Nanobody design against a steroid delta-isomerase

The target is a steroid delta-isomerase from Rhodohalobacter.

Target sequence: MDYPVQQQFEAFNNRDIDAFMESYAPKITVENGSGEEMMSGSEEIRTFYSSVFKNSPNLHCEIVNRTSVGDWVFDEEKIQGLNAEGFPEEAHAVVAYLVDDGQITFVRMYT

Starting nanobody, numbered sequentially along the chain: QVQLQESGGGLVQPGGSLRLSCAASGTGSRLLTVGWYRQAPGKERELVASINILSRTNYAESVEGRFTISRDNVKNTLYLQMNSLKPEDTAMYYCRDFVTESWGQGTQVTVSS

Predicted complex (target, then binder):
Amino acid sequence: MDYPVQQQFEAFNNRDIDAFMESYAPKITVENGSGEEMMSGSEEIRTFYSSVFKNSPNLHCEIVNRTSVGDWVFDEEKIQGLNAEGFPEEAHAVVAYLVDDGQITFVRMYT
Amino acid sequence: QVQLQESGGGLVQPGGSLRLSCAASGTGSRLLTVGWYRQAPGKERELVASINILSRTNYAESVEGRFTISRDNVKNTLYLQMNSLKPEDTAMYYCRDFVTESWGQGTQVTVSS
């Protein structure tokens, strides 16, 4: 159940955009913790994360905790080496992933 | 491609307020990680405020408590509310989209008595 979540986590740490995108459904939706839609569709995901990978040569994500219930995976993540302008150098979040048919179809990020 | 257009600048007395807007056009991209920069005559362009995809904000020390960055996801517009303006806030203000590395044309803010 958590294979696409694990795969995109590993791709993130390798800054491998093509491998990263394999985990996401074409109609992916990403929301912030308030339920506001931040990104919709795999092309917006690719654009955003391509920028992160390009600008963050020391990017590293640690999964502090993972919990799975049904089709949901919840990862507590700590991210270091974020060098995009205006970003802090580190981030800490709980990320909820919904997996359907081997791909992530919904993400919500809690900070 | 993203085109950014700032507006809302002008001449204001010390202690006054202005609200800057930055609208994105010609794109399917959202303003996700964006910021405001300013450049005073003879100085380098400096980051004033930023807001990321998680709505976490960051402010230059010189403006913290006086300026507020915000984003309207429906209108795809970035704002900068500037209160308690001082002569040292006089500058050309620029919107930047960090994802596409795009700049706007700038809007002039002049604070003088």

All structures and outcomes here are computational predictions, not measurements.

1. Might the nanobody with Arg30Lys and Phe98Ser be expected to bind more poorly than the starting design, the first baseline? Yes, far more poorly, and no reliable pose emerges. In the baseline, CDR1's Arg30 forms salt bridges with target Glu37 and Glu44, while CDR3's Phe98 rests against target Glu85 and Gly86. Lysine keeps the charge but has fewer hydrogen-bond donors, and serine lacks the ring; either could be responsible.

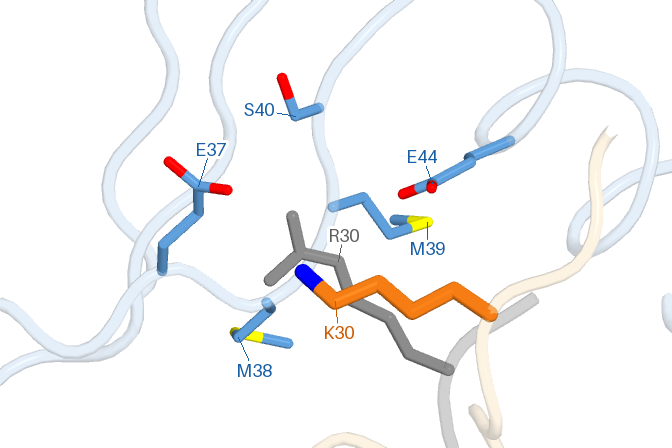
Arg30Lys near target Glu37 and Glu44, with the old side chain gray, the new one orange and target residues blue. Dashes in these pictures mark polar contacts in a single prediction; some don't hold up in repeat predictions, and the text doesn't count them.

2. Do Leu54Ser and Arg96His together raise predicted binding? They don't; it is about level, and the baseline stands. The nanobody docks differently: in CDR2, position 54 moves from target Thr111 to Glu44, and in CDR3, position 96 trades a salt bridge with target Glu85 for a hydrogen bond to Glu36. The new contacts may offset the lost ones.

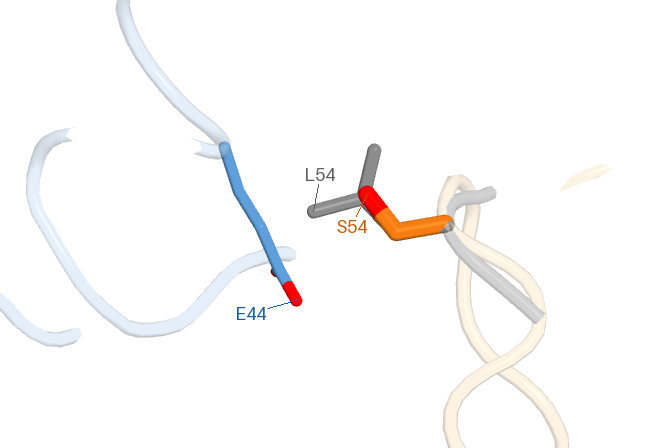
Leu54Ser beside target Glu44, with the old binder laid onto the new pose.

3. Which way does predicted affinity move with Ser55Tyr and Phe98Lys? Steeply downward, with no dependable pose. CDR2's Ser55 has no steady contact to lose, whereas Phe98 lies against target Glu85 and Gly86. Both candidates lacking that ring fare badly, which suggests it matters, though each carries another change.

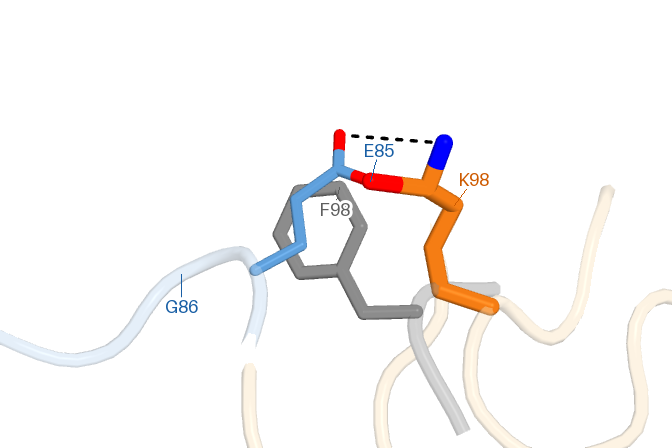
Phe98Lys with target Glu85 and Gly86.

4. Should Ser50Leu with Val99Ala be expected to weaken binding? Yes, greatly, and the binder's placement becomes uncertain. CDR3's Val99 packs against Thr47 and Phe48 on a target helix and hydrogen-bonds through its backbone to target Ser51. Alanine offers less nonpolar surface, while leucine may crowd CDR2's position 50, where serine just grazes target Gly86.

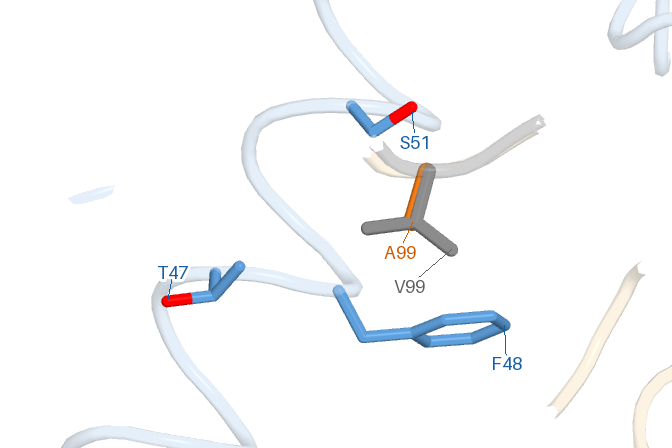
Val99Ala by target Thr47, Phe48 and Ser51, with the variant laid onto the earlier pose.

5. Say whether Ser55Ala raises predicted binding. It doesn't; binding is essentially flat, and the change is not kept. Neither side chain touches the target steadily, so the hydroxyl seems dispensable. The salt bridge from binder Glu101 to target Lys54 disappears at little apparent cost.

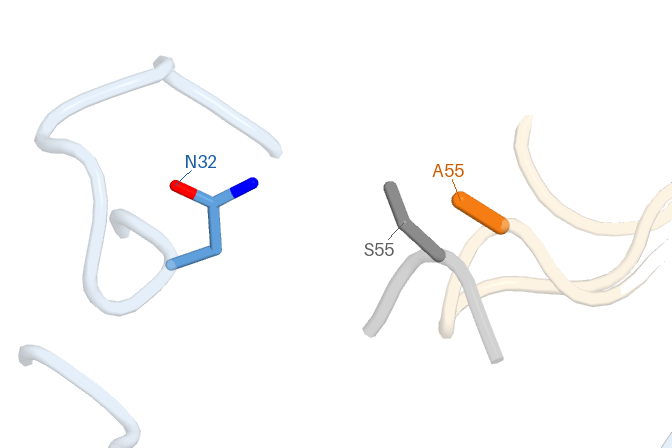
Ser55Ala with target Asn32.

6. In which direction do Leu54Tyr and Arg56Asp take predicted affinity? Upward, and this candidate becomes the baseline. Tyrosine keeps leucine's contact with target Thr111 and also reaches Ala91 on a strand. At CDR2's position 56, arginine brushes target Pro88 and Glu90, and aspartate brushes only Pro88. The ring's greater reach is a plausible cause, but the changes arrive together.

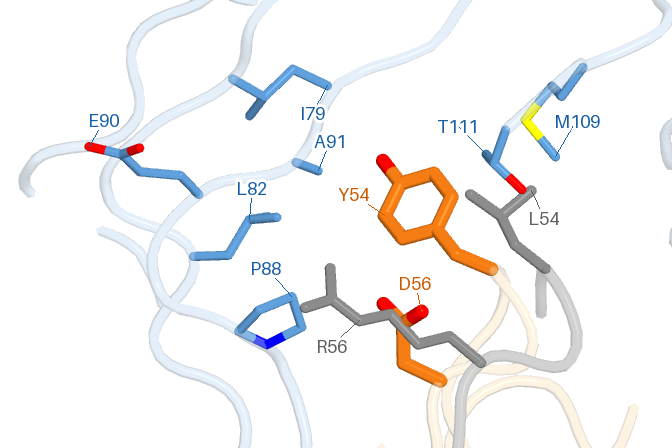
Leu54Tyr and Arg56Asp among target Pro88, Glu90, Ala91 and Thr111.

7. Might Ser29Ile be expected to bind more poorly? Yes, poorer binding is predicted. This CDR1 serine has no steady partner, and isoleucine only skims target Glu44. A greasy side chain with little to bury against may be a liability, though the contacts give no clear explanation.

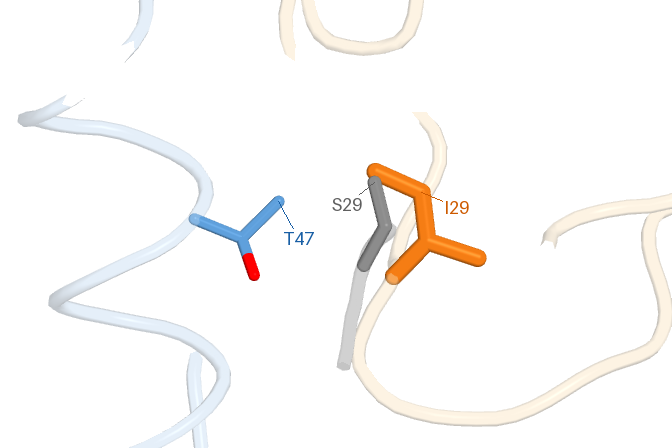
Ser29Ile near target Thr47.

8. Does combining Ile53Thr with Thr100Val raise modelled binding? It doesn't; it lowers it. The pose changes, and CDR2's position 53 gives up packing on target Phe48 and Met109 for hydrogen bonds to Glu44. CDR3's position 100, formerly just touching target Thr47, now meets Gly86 and Phe87. Polar contacts may be a poor exchange for isoleucine's hydrophobic seat.

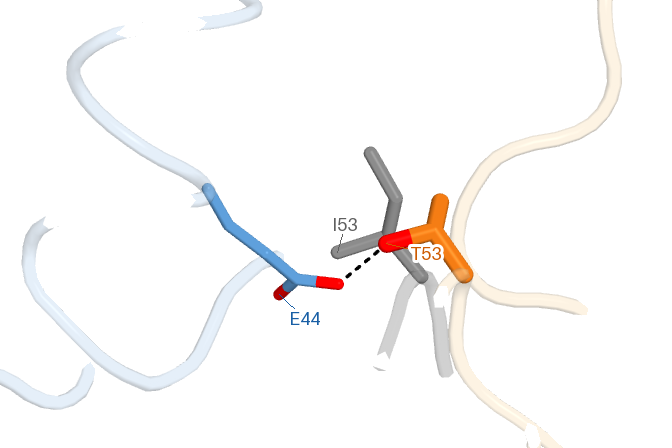
Ile53Thr beside target Glu44, with the old binder laid onto the new pose.

9. Where does predicted affinity go with Arg30Thr? Sharply downward, leaving no trustworthy pose. Arg30 pairs with target Glu37 and Glu44, hydrogen-bonds to the Glu37 backbone and lies along Met38. Short, neutral threonine cannot span those acids, and this lone change suggests that the arginine anchors the complex.

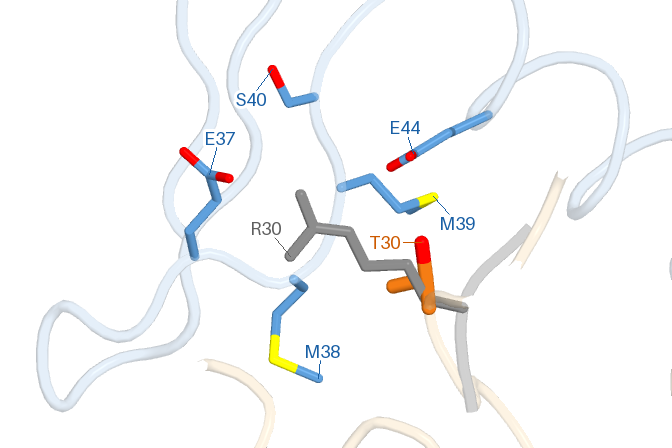
Arg30Thr near target Glu37, Met38 and Glu44, with the variant laid onto the earlier pose.

10. Would Leu32Phe with Ile53Leu be expected to bind less well? Yes, weaker binding is predicted. At CDR1's position 32, phenylalanine retains target Met39 and Phe48 but exchanges Met38 for Glu44 and Thr47. Leu53 keeps target Phe48 but leaves Met109 for Met38 and Met39. Binder Tyr54 also loses target Ala91, and binder Asn73 its hydrogen bond to target Glu36. Shape, as well as hydrophobicity, appears to count here.

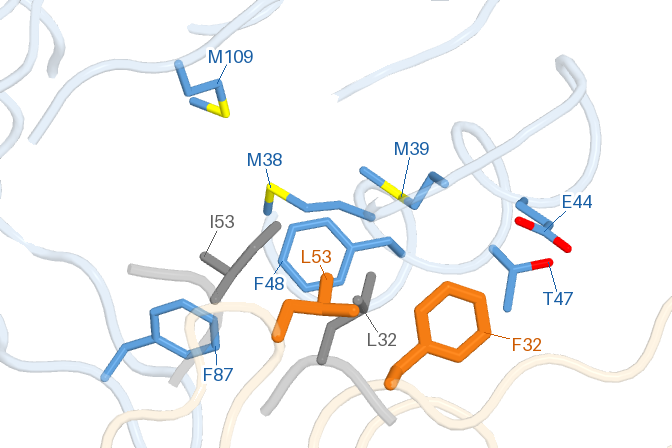
Leu32Phe and Ile53Leu among target Met38, Met39, Phe48 and Met109.

11. Say whether Gly28Glu raises predicted binding. It does, giving a new baseline. The CDR1 glycine grazes target Glu44 and Thr47, while glutamate has no steady contact, so the benefit is probably indirect. Binder Leu47 and Ser50 settle onto the target's Gly86–Phe87 loop, with Ser50 hydrogen-bonding to the Gly86 backbone. Meanwhile, binder Val99 loses its contact with target Thr47 and its hydrogen bond to Ser51.

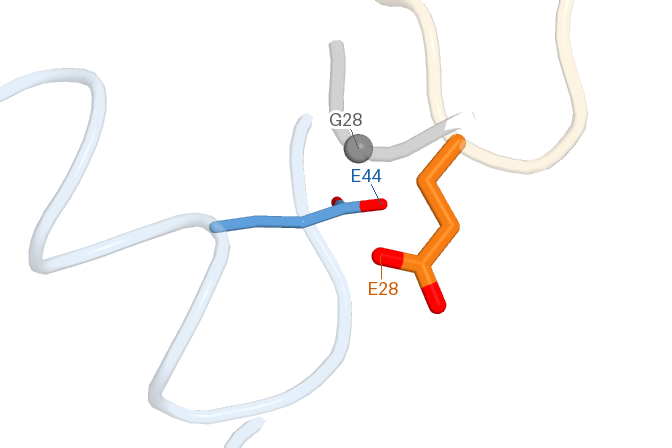
Gly28Glu with target Glu44, the old binder laid onto the new pose.

12. Which direction does computed affinity move with Asn58Lys? Downward. CDR2's Asn58 hydrogen-bonds to the backbone of target Gly86, whereas the longer, more flexible lysine finds no steady partner. Links from binder Tyr37 to target Glu85 and binder Glu101 to target Lys54 return, but apparently do not compensate.

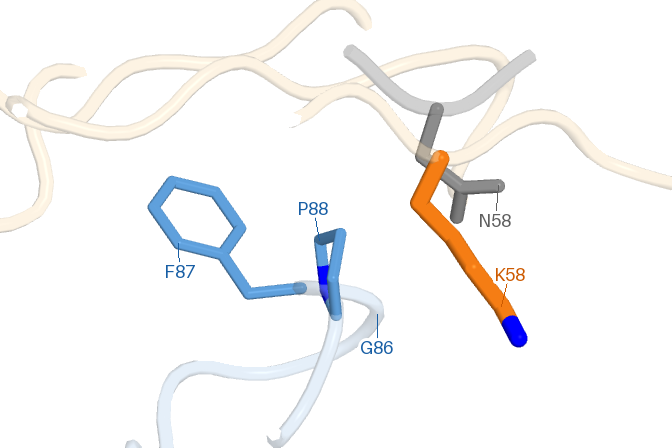
Asn58Lys beside target Gly86, Phe87 and Pro88.

13. Might Tyr54Leu be expected to bind more poorly? Yes, much more poorly. In this baseline, Tyr54 packs against target Ala91, Ala93, Met109 and Thr111, and its backbone hydrogen-bonds to Thr111. Leucine retains only the Met109 and Thr111 packing; the pose shifts, and binder Leu47 and Ser50 leave the target loop. This supports crediting tyrosine in candidate 6.

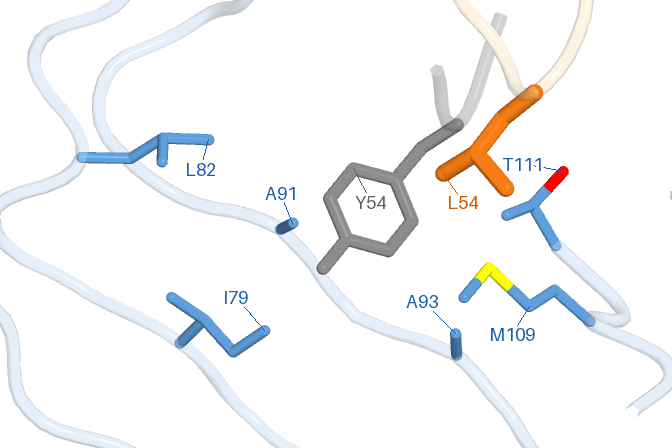
Tyr54Leu among target Ala91, Ala93, Met109 and Thr111.

14. Does Tyr54Trp raise predicted binding? It doesn't; it lowers it greatly. Tryptophan adds target Leu82 and Phe87 but loses Ala93 and the backbone hydrogen bond to Thr111. Again, binder Leu47 and Ser50 lose their hold on the target loop. In this pose, the site seems to suit tyrosine's particular dimensions more than sheer aromatic bulk.

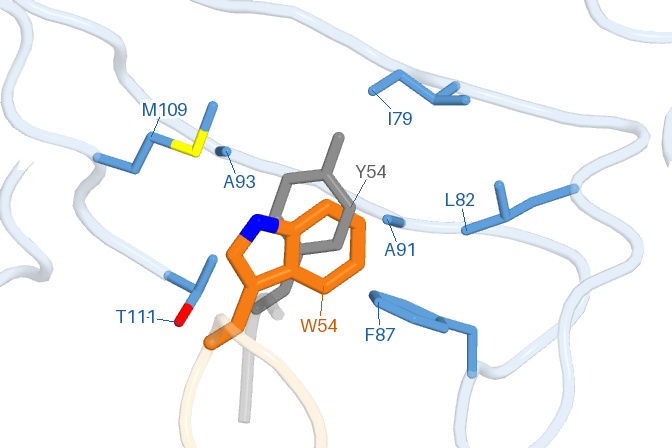
Tyr54Trp among target Leu82, Phe87, Ala91, Ala93 and Thr111.

15. Which way do Glu28Lys and Asn52Met move predicted affinity? Far downward. Lys28 barely reaches target Glu43, and CDR2's Met52 adds target Pro88 to asparagine's contact with Phe87. However, binder Ser50, Ile53 and Tyr54 lose target Phe87, Met109 and Ala91, respectively. Methionine may disturb its neighbors' seating, but the charge reversal could also contribute.

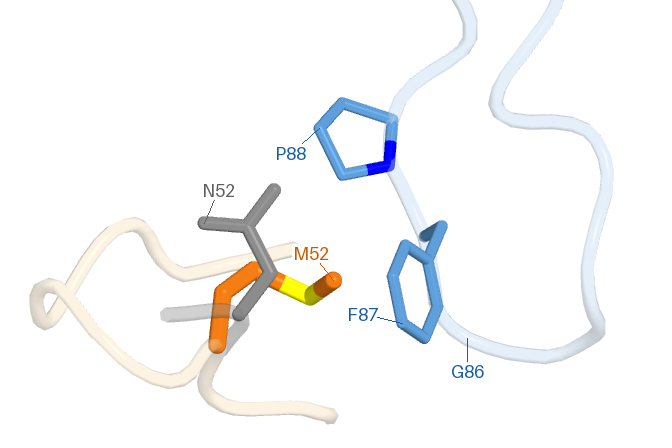
Asn52Met beside target Gly86, Phe87 and Pro88.

16. Should Arg30Tyr be expected to weaken binding? Yes, severely. Arginine's salt bridges to target Glu37 and Glu44 vanish, along with its hydrogen bond to the Met38 backbone. Tyrosine makes no steady contact, and the nanobody docks differently. Size alone seems no substitute for arginine's charged, hydrogen-bonding tip.

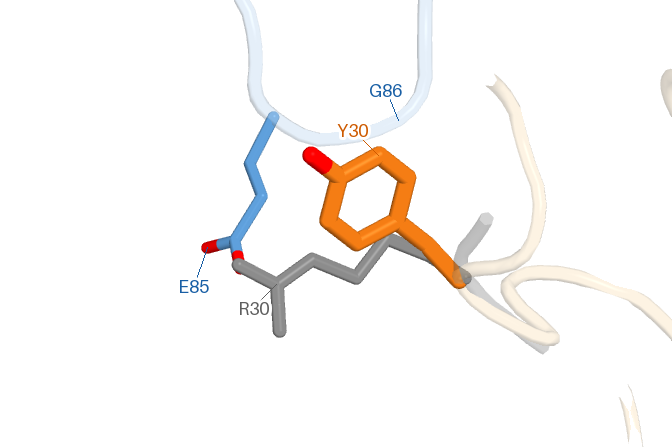
Arg30Tyr with target Glu85 and Gly86, the old binder laid onto the new pose.

17. Say whether Val34Asp with Ser50Glu raises predicted binding. It doesn't; binding falls a long way. CDR1's position 34 loses its light touch on target Phe87. Glu50 merely grazes target Gly86, forfeiting serine's hydrogen bond and Phe87 packing, and binder Leu47 and Asn58 also let go of Gly86. Although binder Arg96 regains its salt bridge with target Glu85, added acids probably fit poorly against this loop.

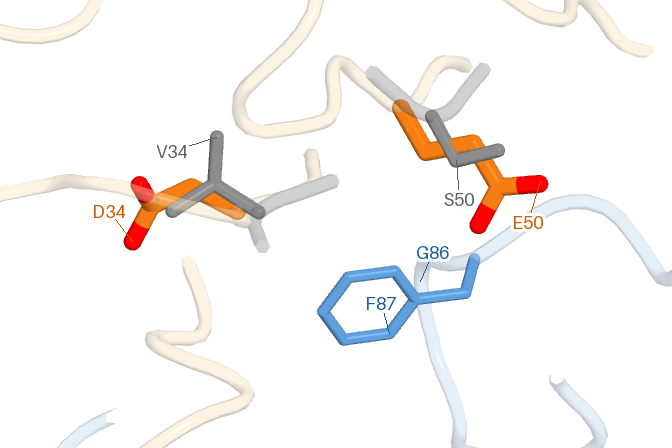
Ser50Glu and Val34Asp near target Gly86 and Phe87.

18. In which direction does predicted affinity move with Thr33Asn? Upward, and the change is kept. In CDR1, threonine packs against target Phe87 alone, while asparagine also reaches Phe48, perhaps because its flat amide fits between the helix and loop rings. Binder Val99 regains target Thr47, and binder Glu101 again pairs with target Lys54.

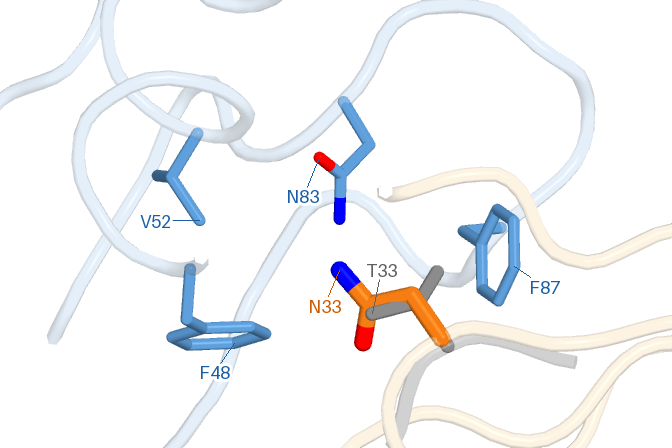
Thr33Asn among target Phe48, Val52, Asn83 and Phe87.

Candidate 18 is the best overall, carrying Gly28Glu, Thr33Asn, Leu54Tyr and Arg56Asp. It is predicted to bind far better than the starting design, with a confidently modelled interface.

Final sequence: QVQLQESGGGLVQPGGSLRLSCAASGTESRLLNVGWYRQAPGKERELVASINIYSDTNYAESVEGRFTISRDNVKNTLYLQMNSLKPEDTAMYYCRDFVTESWGQGTQVTVSS

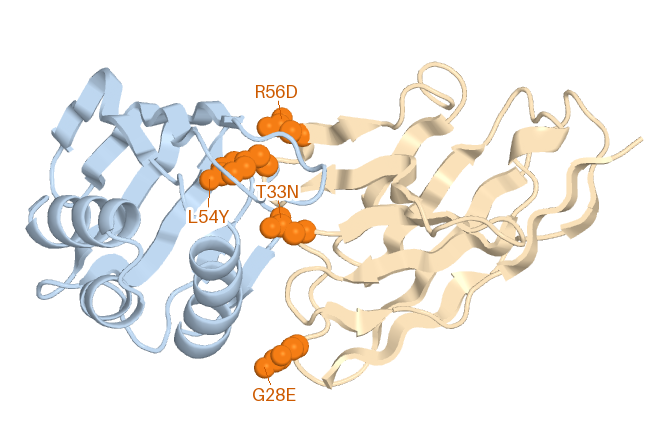
The final complex, with the target pale blue, the binder pale orange and side chains that differ from the start as orange spheres.

The predictions favor a binder with arginine at 30 to span target Glu37 and Glu44, and tyrosine at 54 to cover the surface around target Ala91, Ala93 and Thr111. Around target Phe48, they favor aliphatic side chains, namely Leu32, Ile53 and Val99, though these are tested only in paired changes. Against the target's Gly86–Pro88 loop, they favor compact polar residues, namely Asn33, Ser50, Asn52 and Asn58, and probably the ring of Phe98. Binder Glu28 appears to help indirectly, while position 55 tolerates alanine.

The same predictions argue against replacing the binder's Arg30, putting leucine or tryptophan at 54, placing isoleucine at 29, or bringing long or charged side chains to positions 50, 52 and 58. A new contact seems worthwhile mainly when the anchoring contacts around it stay in place.